The surface this nanobody covers on streptococcal 50S ribosomal protein L19 is a patch of strands, rich in nonpolar side chains with charged ones among them, together with the neighbouring loops. Every structure and every effect on binding described here is computed rather than measured.

Target: MQVEIKNIIQTDKQTETIREVHDCQLGQKNGMAYILYQNTDKERVLLKYKEQELLMVRYSEPRTIMSFQEDRLTAAQIPTPLGLQKLTVETTRLFIQPENQYIAADYVLKQAETEDVFARYQLTISWY

Starting nanobody: QVQLAESGGGLVQPGGSLRLSCSASGGIDDFKIVGWYRQAPGKQRELVASINIGFGLLTNYADSVKGRFTISRDNVEKRVYLEMNNLKPEDTAVYYCNAERGGVNYWGQGTQVTVSS

Co-folded model of the target and the binder:
């Protein structure tokens, strides 16, 4: 079973599409479905979802957790060589269609302290 | 095995601009994080800017260079750049490209930047 992660990233300077395809494992636990895969940097990534919620856990050091919920602002902290970069995740659209093995999330990342927009993202997740 | 190469250093007057370039044998896109560090004589090496290729192309900057320096990735030429504007004498240092993959850090040999009248 494979998962495709595609992200269209729009910054001030350019638009870039990043596409990854990985072997994955599917499952269910505690009322949530999940997709487990290993990314290109050999980090485990856990995608958990239900009707209106997507959670991404990247097993980095420290862990990166991003929550996607339409009409909600959530926080994320991303490790950098300068320490943790604090971000606000604004999910503008979340579409979860398990019957078609498809998830889409449109979101904006902002600097947490200034609320300056870093980039806009169109994420799609397909498994097959 | 992995070789990083910096270019673009030189002598510039205060207020001037330079653009540093970093490339890797086998391609810079395979790395999770790419950063620019600098070391002035008698000082410790410090991070100047980083770009997280493995996570949304997020950038981060040292406070001393915010608004003056821009890190970017060119996905056609497979290079990471550091655009340095409004240079000051205190920016004088050897600048190093660093790339991280799988917890391992690779370093270039460095390129000298000198800001002087």
């Amino acid at each position: 079973m494979q998962v495709e992660i595609k992200n269209i990233i729009q910054t001030d300077k350019q638009t870039e599409t990043i596409r990854e395809v990985h072997d994955c494992q599917l499952g269910q636990k505690n009322g949530m479905a999940y997709i487990l895969y290993q990314n290109t940097d050999k980090e485990r990534v856990l995608l958990k979802y239900k009707e209106q919620e997507l959670l991404m856990v990247r097993y980095s050091e420290p862990r990166t957790i991003m929550s996607f919920q339409e009409d909600r602002l959530t926080a994320a902290q991303i490790p950098t060589p300068l320490g943790l970069q604090k971000l606000t995740v604004e999910t503008t659209r979340l579409f979860i269609q398990p019957e078609n093995q498809y998830i889409a999330a449109d979101y904006v990342l902002k600097q947490a302290e200034t609320e300056d927009v870093f980039a806009r993202y169109q994420l799609t997740i397909s498994w097959y | 095995q992995v070789q990083l190469a910096e270019s673009g250093g030189g002598l510039v007057q205060p207020g001037g601009s330079l653009r540093l370039s970093c490339s890797a044998s086998g391609g810079i896109d395979d790395f999770k994080i790419v950063g620019w560090y600098r070391q002035a004589p008698g000082k410790q090496r410090e991070l100047v800017a980083s770009i997280n290729i493995g996570f949304g192309l997020l950038t981060n900057y040292a406070d001393s260079v915010k608004g003056r320096f821009t890190i970017s990735r060119d996905n056609v030429e497979k290079r990471v750049y550091l655009e340095m504007n409004n240079l000051k004498p205190e920016d004088t240092a050897v600048y190093y490209c660093n790339a991280e993959r799988g917890g391992v850090n690779y370093w270039g040999q460095g390129t000298q930047v000198t800001v002087s009248s």

Numbering runs sequentially along each chain, not by an antibody scheme. At the start, the binder's CDR2 loop lays Phe55, Leu57 and Leu58 on the strands, while its Ile33, Leu47 and Ser50 surround target Pro81. Each mutant is made from and compared with the parent sequence, the best design so far.

Ile53→Tyr/Leu58→Pro/Gly102→Ile underperforms badly in silico, and no reliable pose emerges. In the parent sequence, binder Leu58 nestles among target Ile78, Leu87, Leu109 and Phe118. Proline could spoil that fit and bend CDR2, but the other swaps may share the blame.

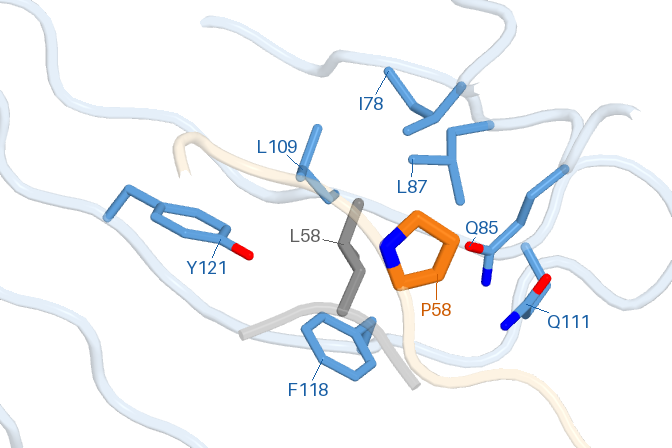
Leu58→Pro laid onto the earlier pose, with the old side chain gray, the new one orange, and target residues including Ile78, Leu87 and Phe118 blue. Here and below, any dashes link polar atoms that lie close in one sampled model; the text follows the consensus of the predictions, so the two can differ.

Asn52→Glu/Gly56→Gln/Leu58→Tyr also underperforms by a wide margin. The mutant cannot be placed with confidence, so its contacts offer no explanation. All three CDR2 swaps add bulk and polar groups, which may suit the nonpolar surface around target Ile78 poorly.

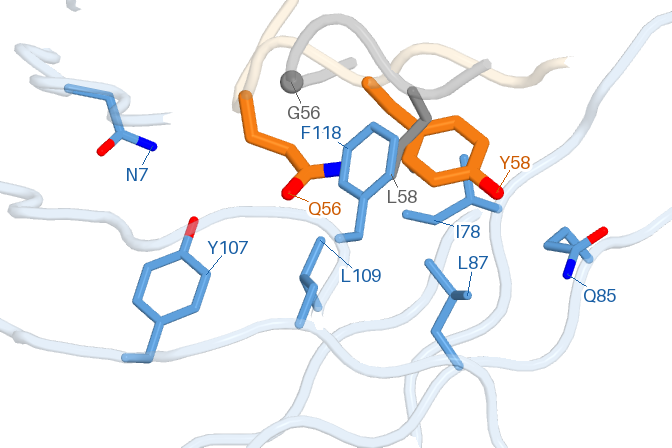
Leu58→Tyr and Gly56→Gln with target Ile78, Tyr107, Leu109 and Phe118.

Gly56→Leu/Leu57→Met/Gly102→Arg outperforms in silico and becomes the parent sequence. Binder Leu56 keeps glycine's backbone hydrogen bond to target Tyr121 and adds packing against that residue, Met66 and Leu109. Binder Met57 trades target Glu16 for Ile18, and Arg102 in CDR3 rests against target Asp41, though near the like-charged Lys42. Burying more nonpolar surface plausibly outweighs the lost backbone bonds to target Arg58 and Gln85, but no swap is isolated.

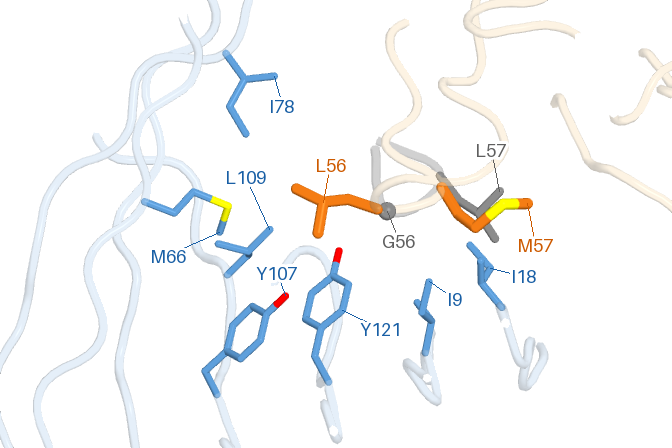
Gly56→Leu and Leu57→Met with target Ile9, Ile18, Met66 and Tyr121.

With Lys32→Val/Phe55→Met/Leu56→Tyr, the design underperforms. In CDR1, valine cannot keep lysine's salt bridge to target Glu43. Binder Met55 only grazes the surface, whereas phenylalanine lay against target Arg58, Thr64 and Ile78, and binder Tyr56 no longer packs against target Leu109 or Tyr121. Any of these losses could contribute.

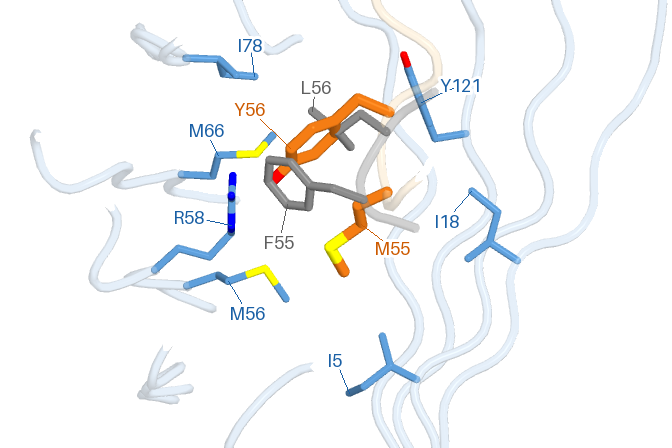
Leu56→Tyr and Phe55→Met with target Arg58, Met66, Ile78 and Tyr121.

Phe55→Gln outperforms in silico and is carried forward. The side chain leaves the patch around target Arg58 for Ile5 and Glu20, hydrogen bonding to the glutamate while its backbone bonds to target Asn7. Polar bonds at this neighbouring site appear to more than repay the lost aromatic packing.

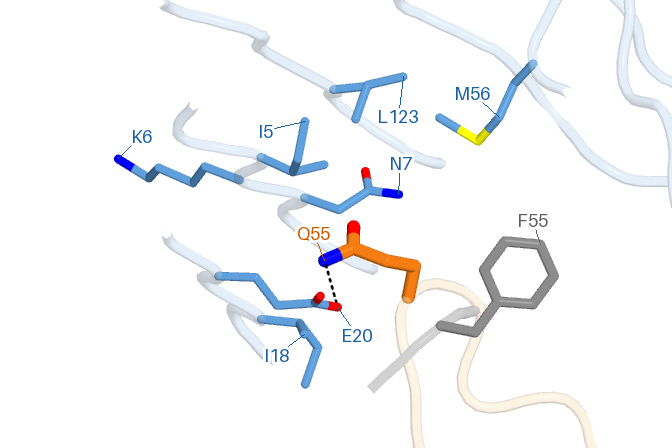
Phe55→Gln with target Ile5, Asn7 and Glu20.

Lys32→Ala/Gln55→Leu/Leu58→Tyr underperforms heavily. The binder loses its salt bridge to target Glu43 and its hydrogen bond to Glu20. Binder Tyr58 reaches target Gln111, but the backbone bond to target Tyr121 passes from binder Leu56 to Met57, suggesting a displaced loop.

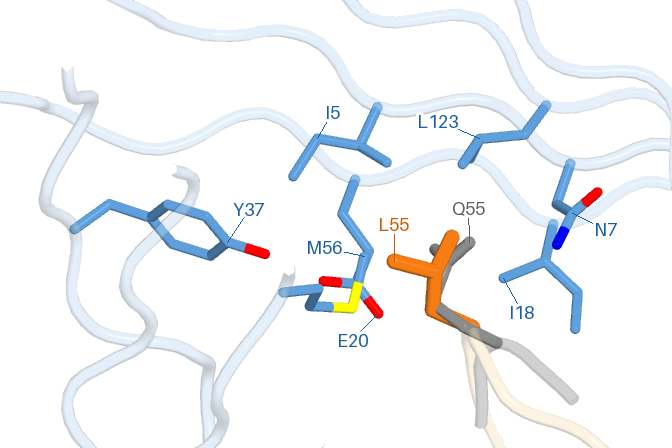
Gln55→Leu with target Ile5, Asn7 and Glu20.

Gly54→Phe/Gln55→Phe/Met57→Gly falls far below the parent sequence in silico. Binder Phe54 gains contact with target Thr40 and Asp41, and Phe55 returns to the target's Arg58 patch, giving up glutamine's hydrogen bonds. Binder Gly57 has no side chain to cover target Ile9 and Ile18, a likely part of the cost.

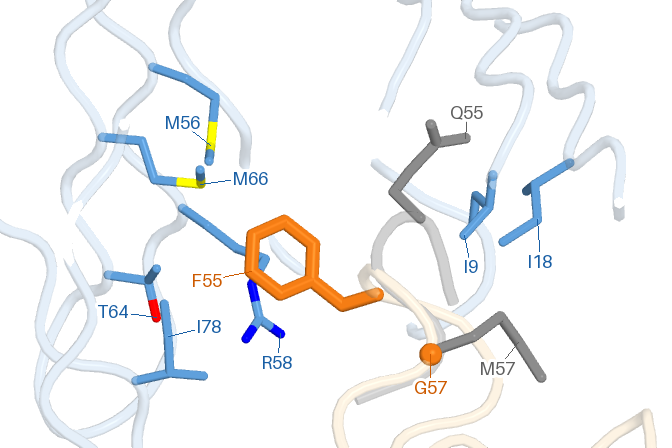
Gln55→Phe and Met57→Gly with target Ile9, Ile18, Arg58 and Ile78.

Gly54→Arg/Gln55→Phe/Met57→Leu outperforms in silico, and all three swaps enter the parent sequence. Where glycine hardly met the target, binder Arg54 lies against target Thr40 and forms a salt bridge with Asp41. Binder Phe55 sits on target Met56, Arg58, Thr64 and Ile78, and binder Leu57 covers target Ile9, Glu16 and Ile18. The previous mutant also has Phe55, so the gap between them comes from positions 54 and 57, probably through charge pairing, retained packing or both.

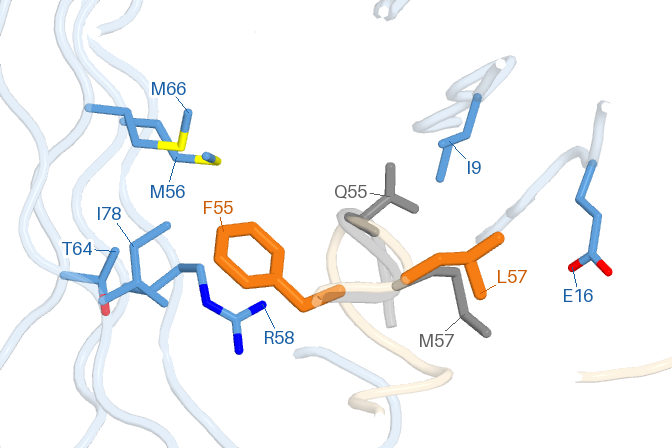
Gln55→Phe and Met57→Leu with target Ile9, Glu16, Arg58 and Ile78.

Arg54→Lys/Phe55→Asp/Thr59→Leu underperforms severely. Binder Lys54 keeps the charge but not the bridge to target Asp41. Binder Asp55 pairs with target Arg58 at the expense of the ring's packing, and binder Leu59 loses threonine's backbone bond to target Gln85. The new ion pair seems poor compensation.

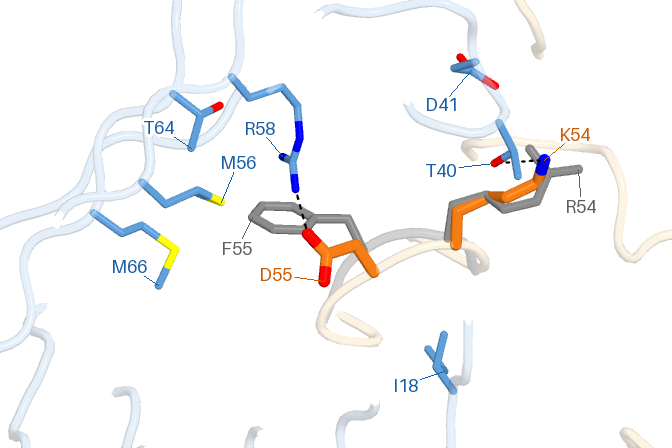
Phe55→Asp and Arg54→Lys with target Thr40, Asp41 and Arg58.

Lys32→Arg comes out about level in silico and is not kept. Arginine still leans on target Asp41 but drops the salt bridge to Glu43, which suggests that this bridge matters little here.

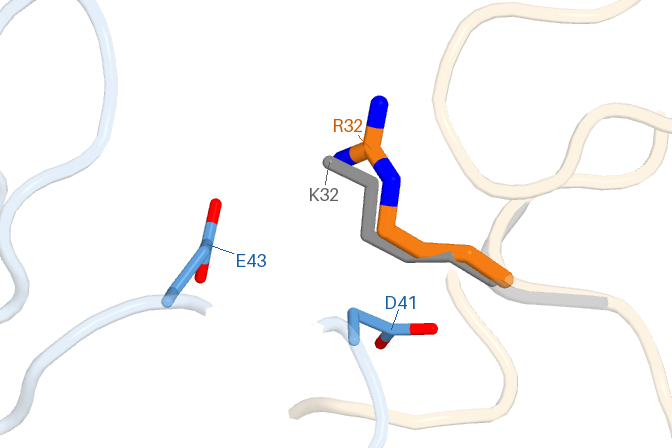
Lys32→Arg with target Asp41 and Glu43.

Phe55→Glu underperforms. Glutamate forms a salt bridge with target Arg58, but the ring's packing disappears and binder Leu56 slips off target Met66. Since glutamine does well here in an earlier parent sequence, polarity alone is an unlikely cause. More probably, the ion pair cannot repay both the lost packing and the cost of stripping water from a charge.

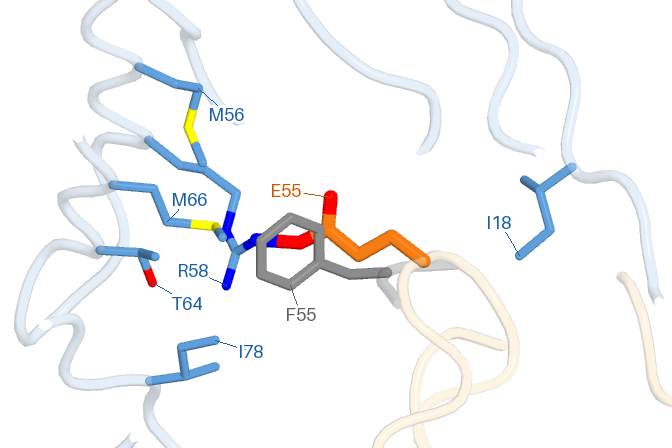
Phe55→Glu with target Met56, Arg58, Thr64 and Met66.

On its own, Leu57→Gly underperforms in silico. Packing against target Ile9, Glu16 and Ile18 largely vanishes, as does binder Thr59's backbone bond to target Gln85. The neighbouring binder leucines gain some contact, apparently too little to offset the missing side chain and a more flexible loop.

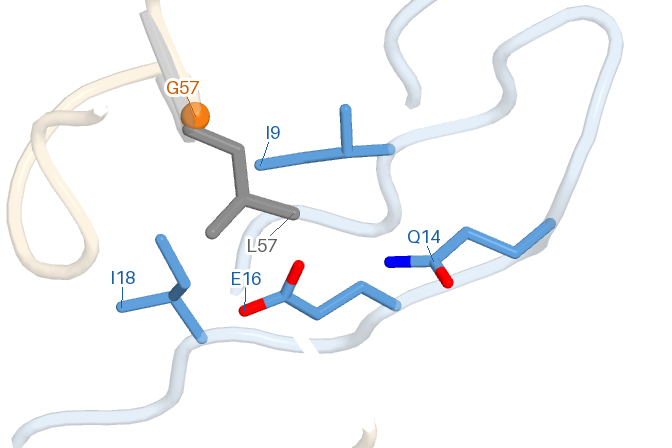
Leu57→Gly with target Ile9, Glu16 and Ile18.

Arg54→Gly/Phe55→Tyr/Leu56→Trp underperforms by a long way. Binder Trp56 spreads across the strands and hydrogen bonds to target Tyr107. However, it takes over target Thr64 and Ile78 from binder residue 55, whose tyrosine now bonds to target Asn39, and glycine abolishes the salt bridge to target Asp41. One residue's extra contacts may come at its neighbours' expense.

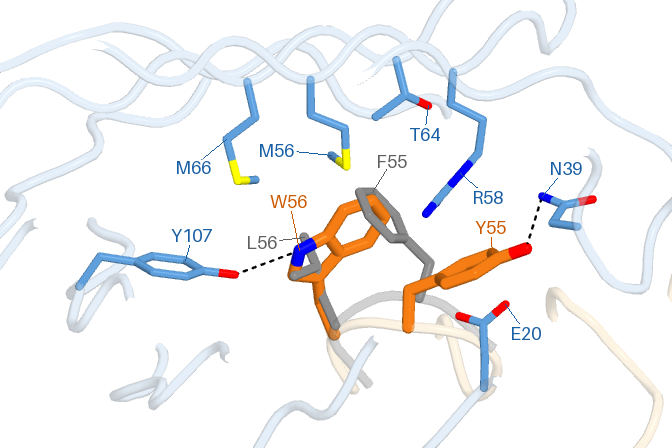
Leu56→Trp and Phe55→Tyr with target Asn39, Arg58, Thr64 and Tyr107.

For Lys32→Asp/Leu56→Phe/Leu58→Trp, the computed shortfall is large, and there is no trustworthy pose to explain it. Aspartate might be repelled by target Asp41 and Glu43, and the rings might overfill the space the leucines occupy.

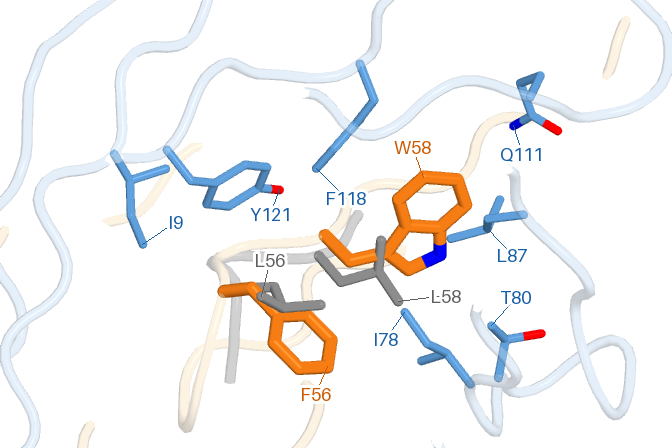
Leu56→Phe and Leu58→Trp with target Ile78, Leu87, Phe118 and Tyr121.

Ser50→Asp/Phe55→Tyr/Leu56→Thr underperforms in silico. Binder Asp50 stays on target Pro81, while binder Tyr55 leaves phenylalanine's patch to hydrogen bond with target Asn39 and Asp41. Binder Thr56 keeps only the backbone bond to target Tyr121. Thinner nonpolar packing is a reasonable explanation.

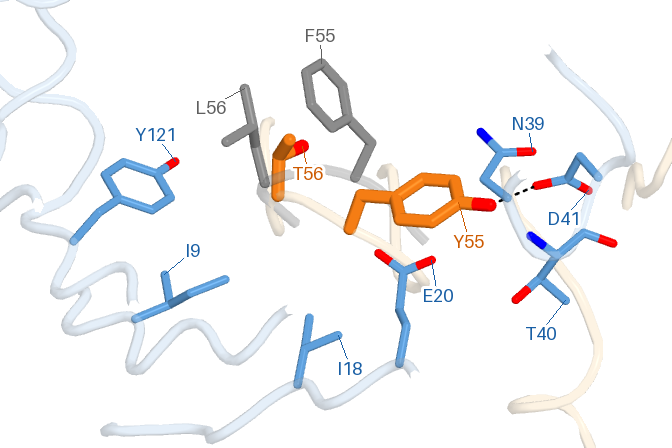
Phe55→Tyr and Leu56→Thr with target Glu20, Asn39, Asp41 and Tyr121.

Lys32→Arg/Val34→Ile/Arg54→Lys underperforms as well. Binder residue 34 makes no lasting target contact in either form, and Lys54 again misses the bridge to target Asp41. Because Lys32→Arg alone is neutral, lysine's shorter reach at 54 is the likelier cause, though an internal effect of binder Ile34 remains possible.

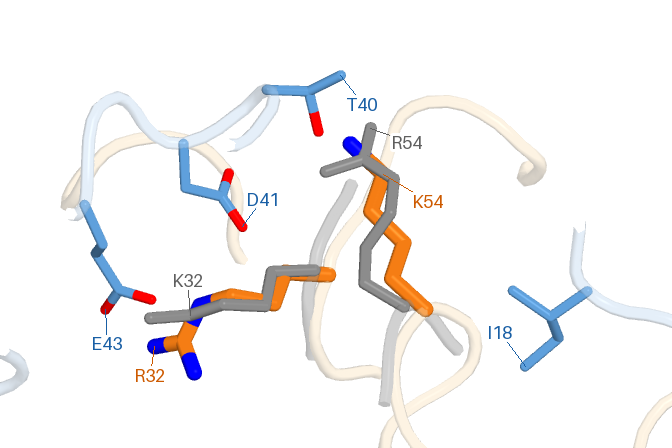
Arg54→Lys and Lys32→Arg with target Thr40, Asp41 and Glu43.

The best design overall is Gly54→Arg/Gly56→Leu/Gly102→Arg, with positions 55 and 57 back at their starting residues. It far outperforms the starting nanobody in silico, and its interface is predicted with confidence.

Best design: QVQLAESGGGLVQPGGSLRLSCSASGGIDDFKIVGWYRQAPGKQRELVASINIRFLLLTNYADSVKGRFTISRDNVEKRVYLEMNNLKPEDTAVYYCNAERRGVNYWGQGTQVTVSS

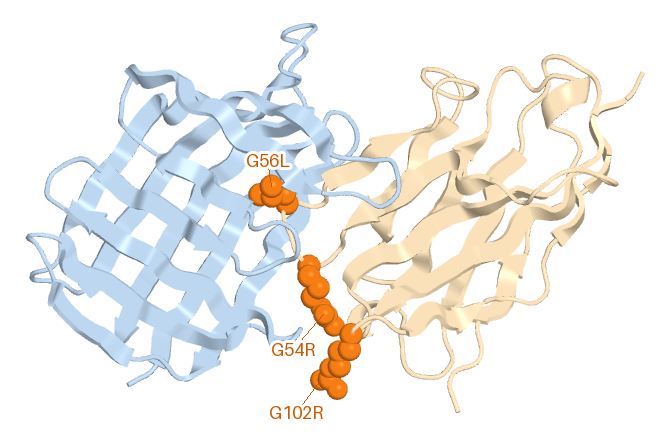
The whole complex, with the target pale blue, the binder pale orange, and the side chains from Gly54→Arg/Gly56→Leu/Gly102→Arg as orange spheres.

Against this target, the predictions favor an interface carried by CDR2, with medium-sized nonpolar side chains at binder positions 56 to 58. Leucine at 56 covers target Met66 and Tyr121, leucine or methionine at 57 covers target Ile9 and Ile18, and leucine at 58 meets target Ile78 and Phe118. They favor arginine at binder position 54, reaching target Asp41, and at 55 either phenylalanine on the target's Arg58 patch or glutamine bonded to target Glu20, although glutamine is untested alongside Arg54. Contacts around target Pro81 persist, whereas binder Arg102 ends without a steady contact and its contribution is unknown.

The clearest things to avoid are glutamate at 55 and glycine at 57, each unfavorable alone. Lysine at 54, tyrosine at 55, aromatics at 56 or 58, and proline at 58 appear only in underperforming mutants, but always beside other swaps, so those warnings are less certain.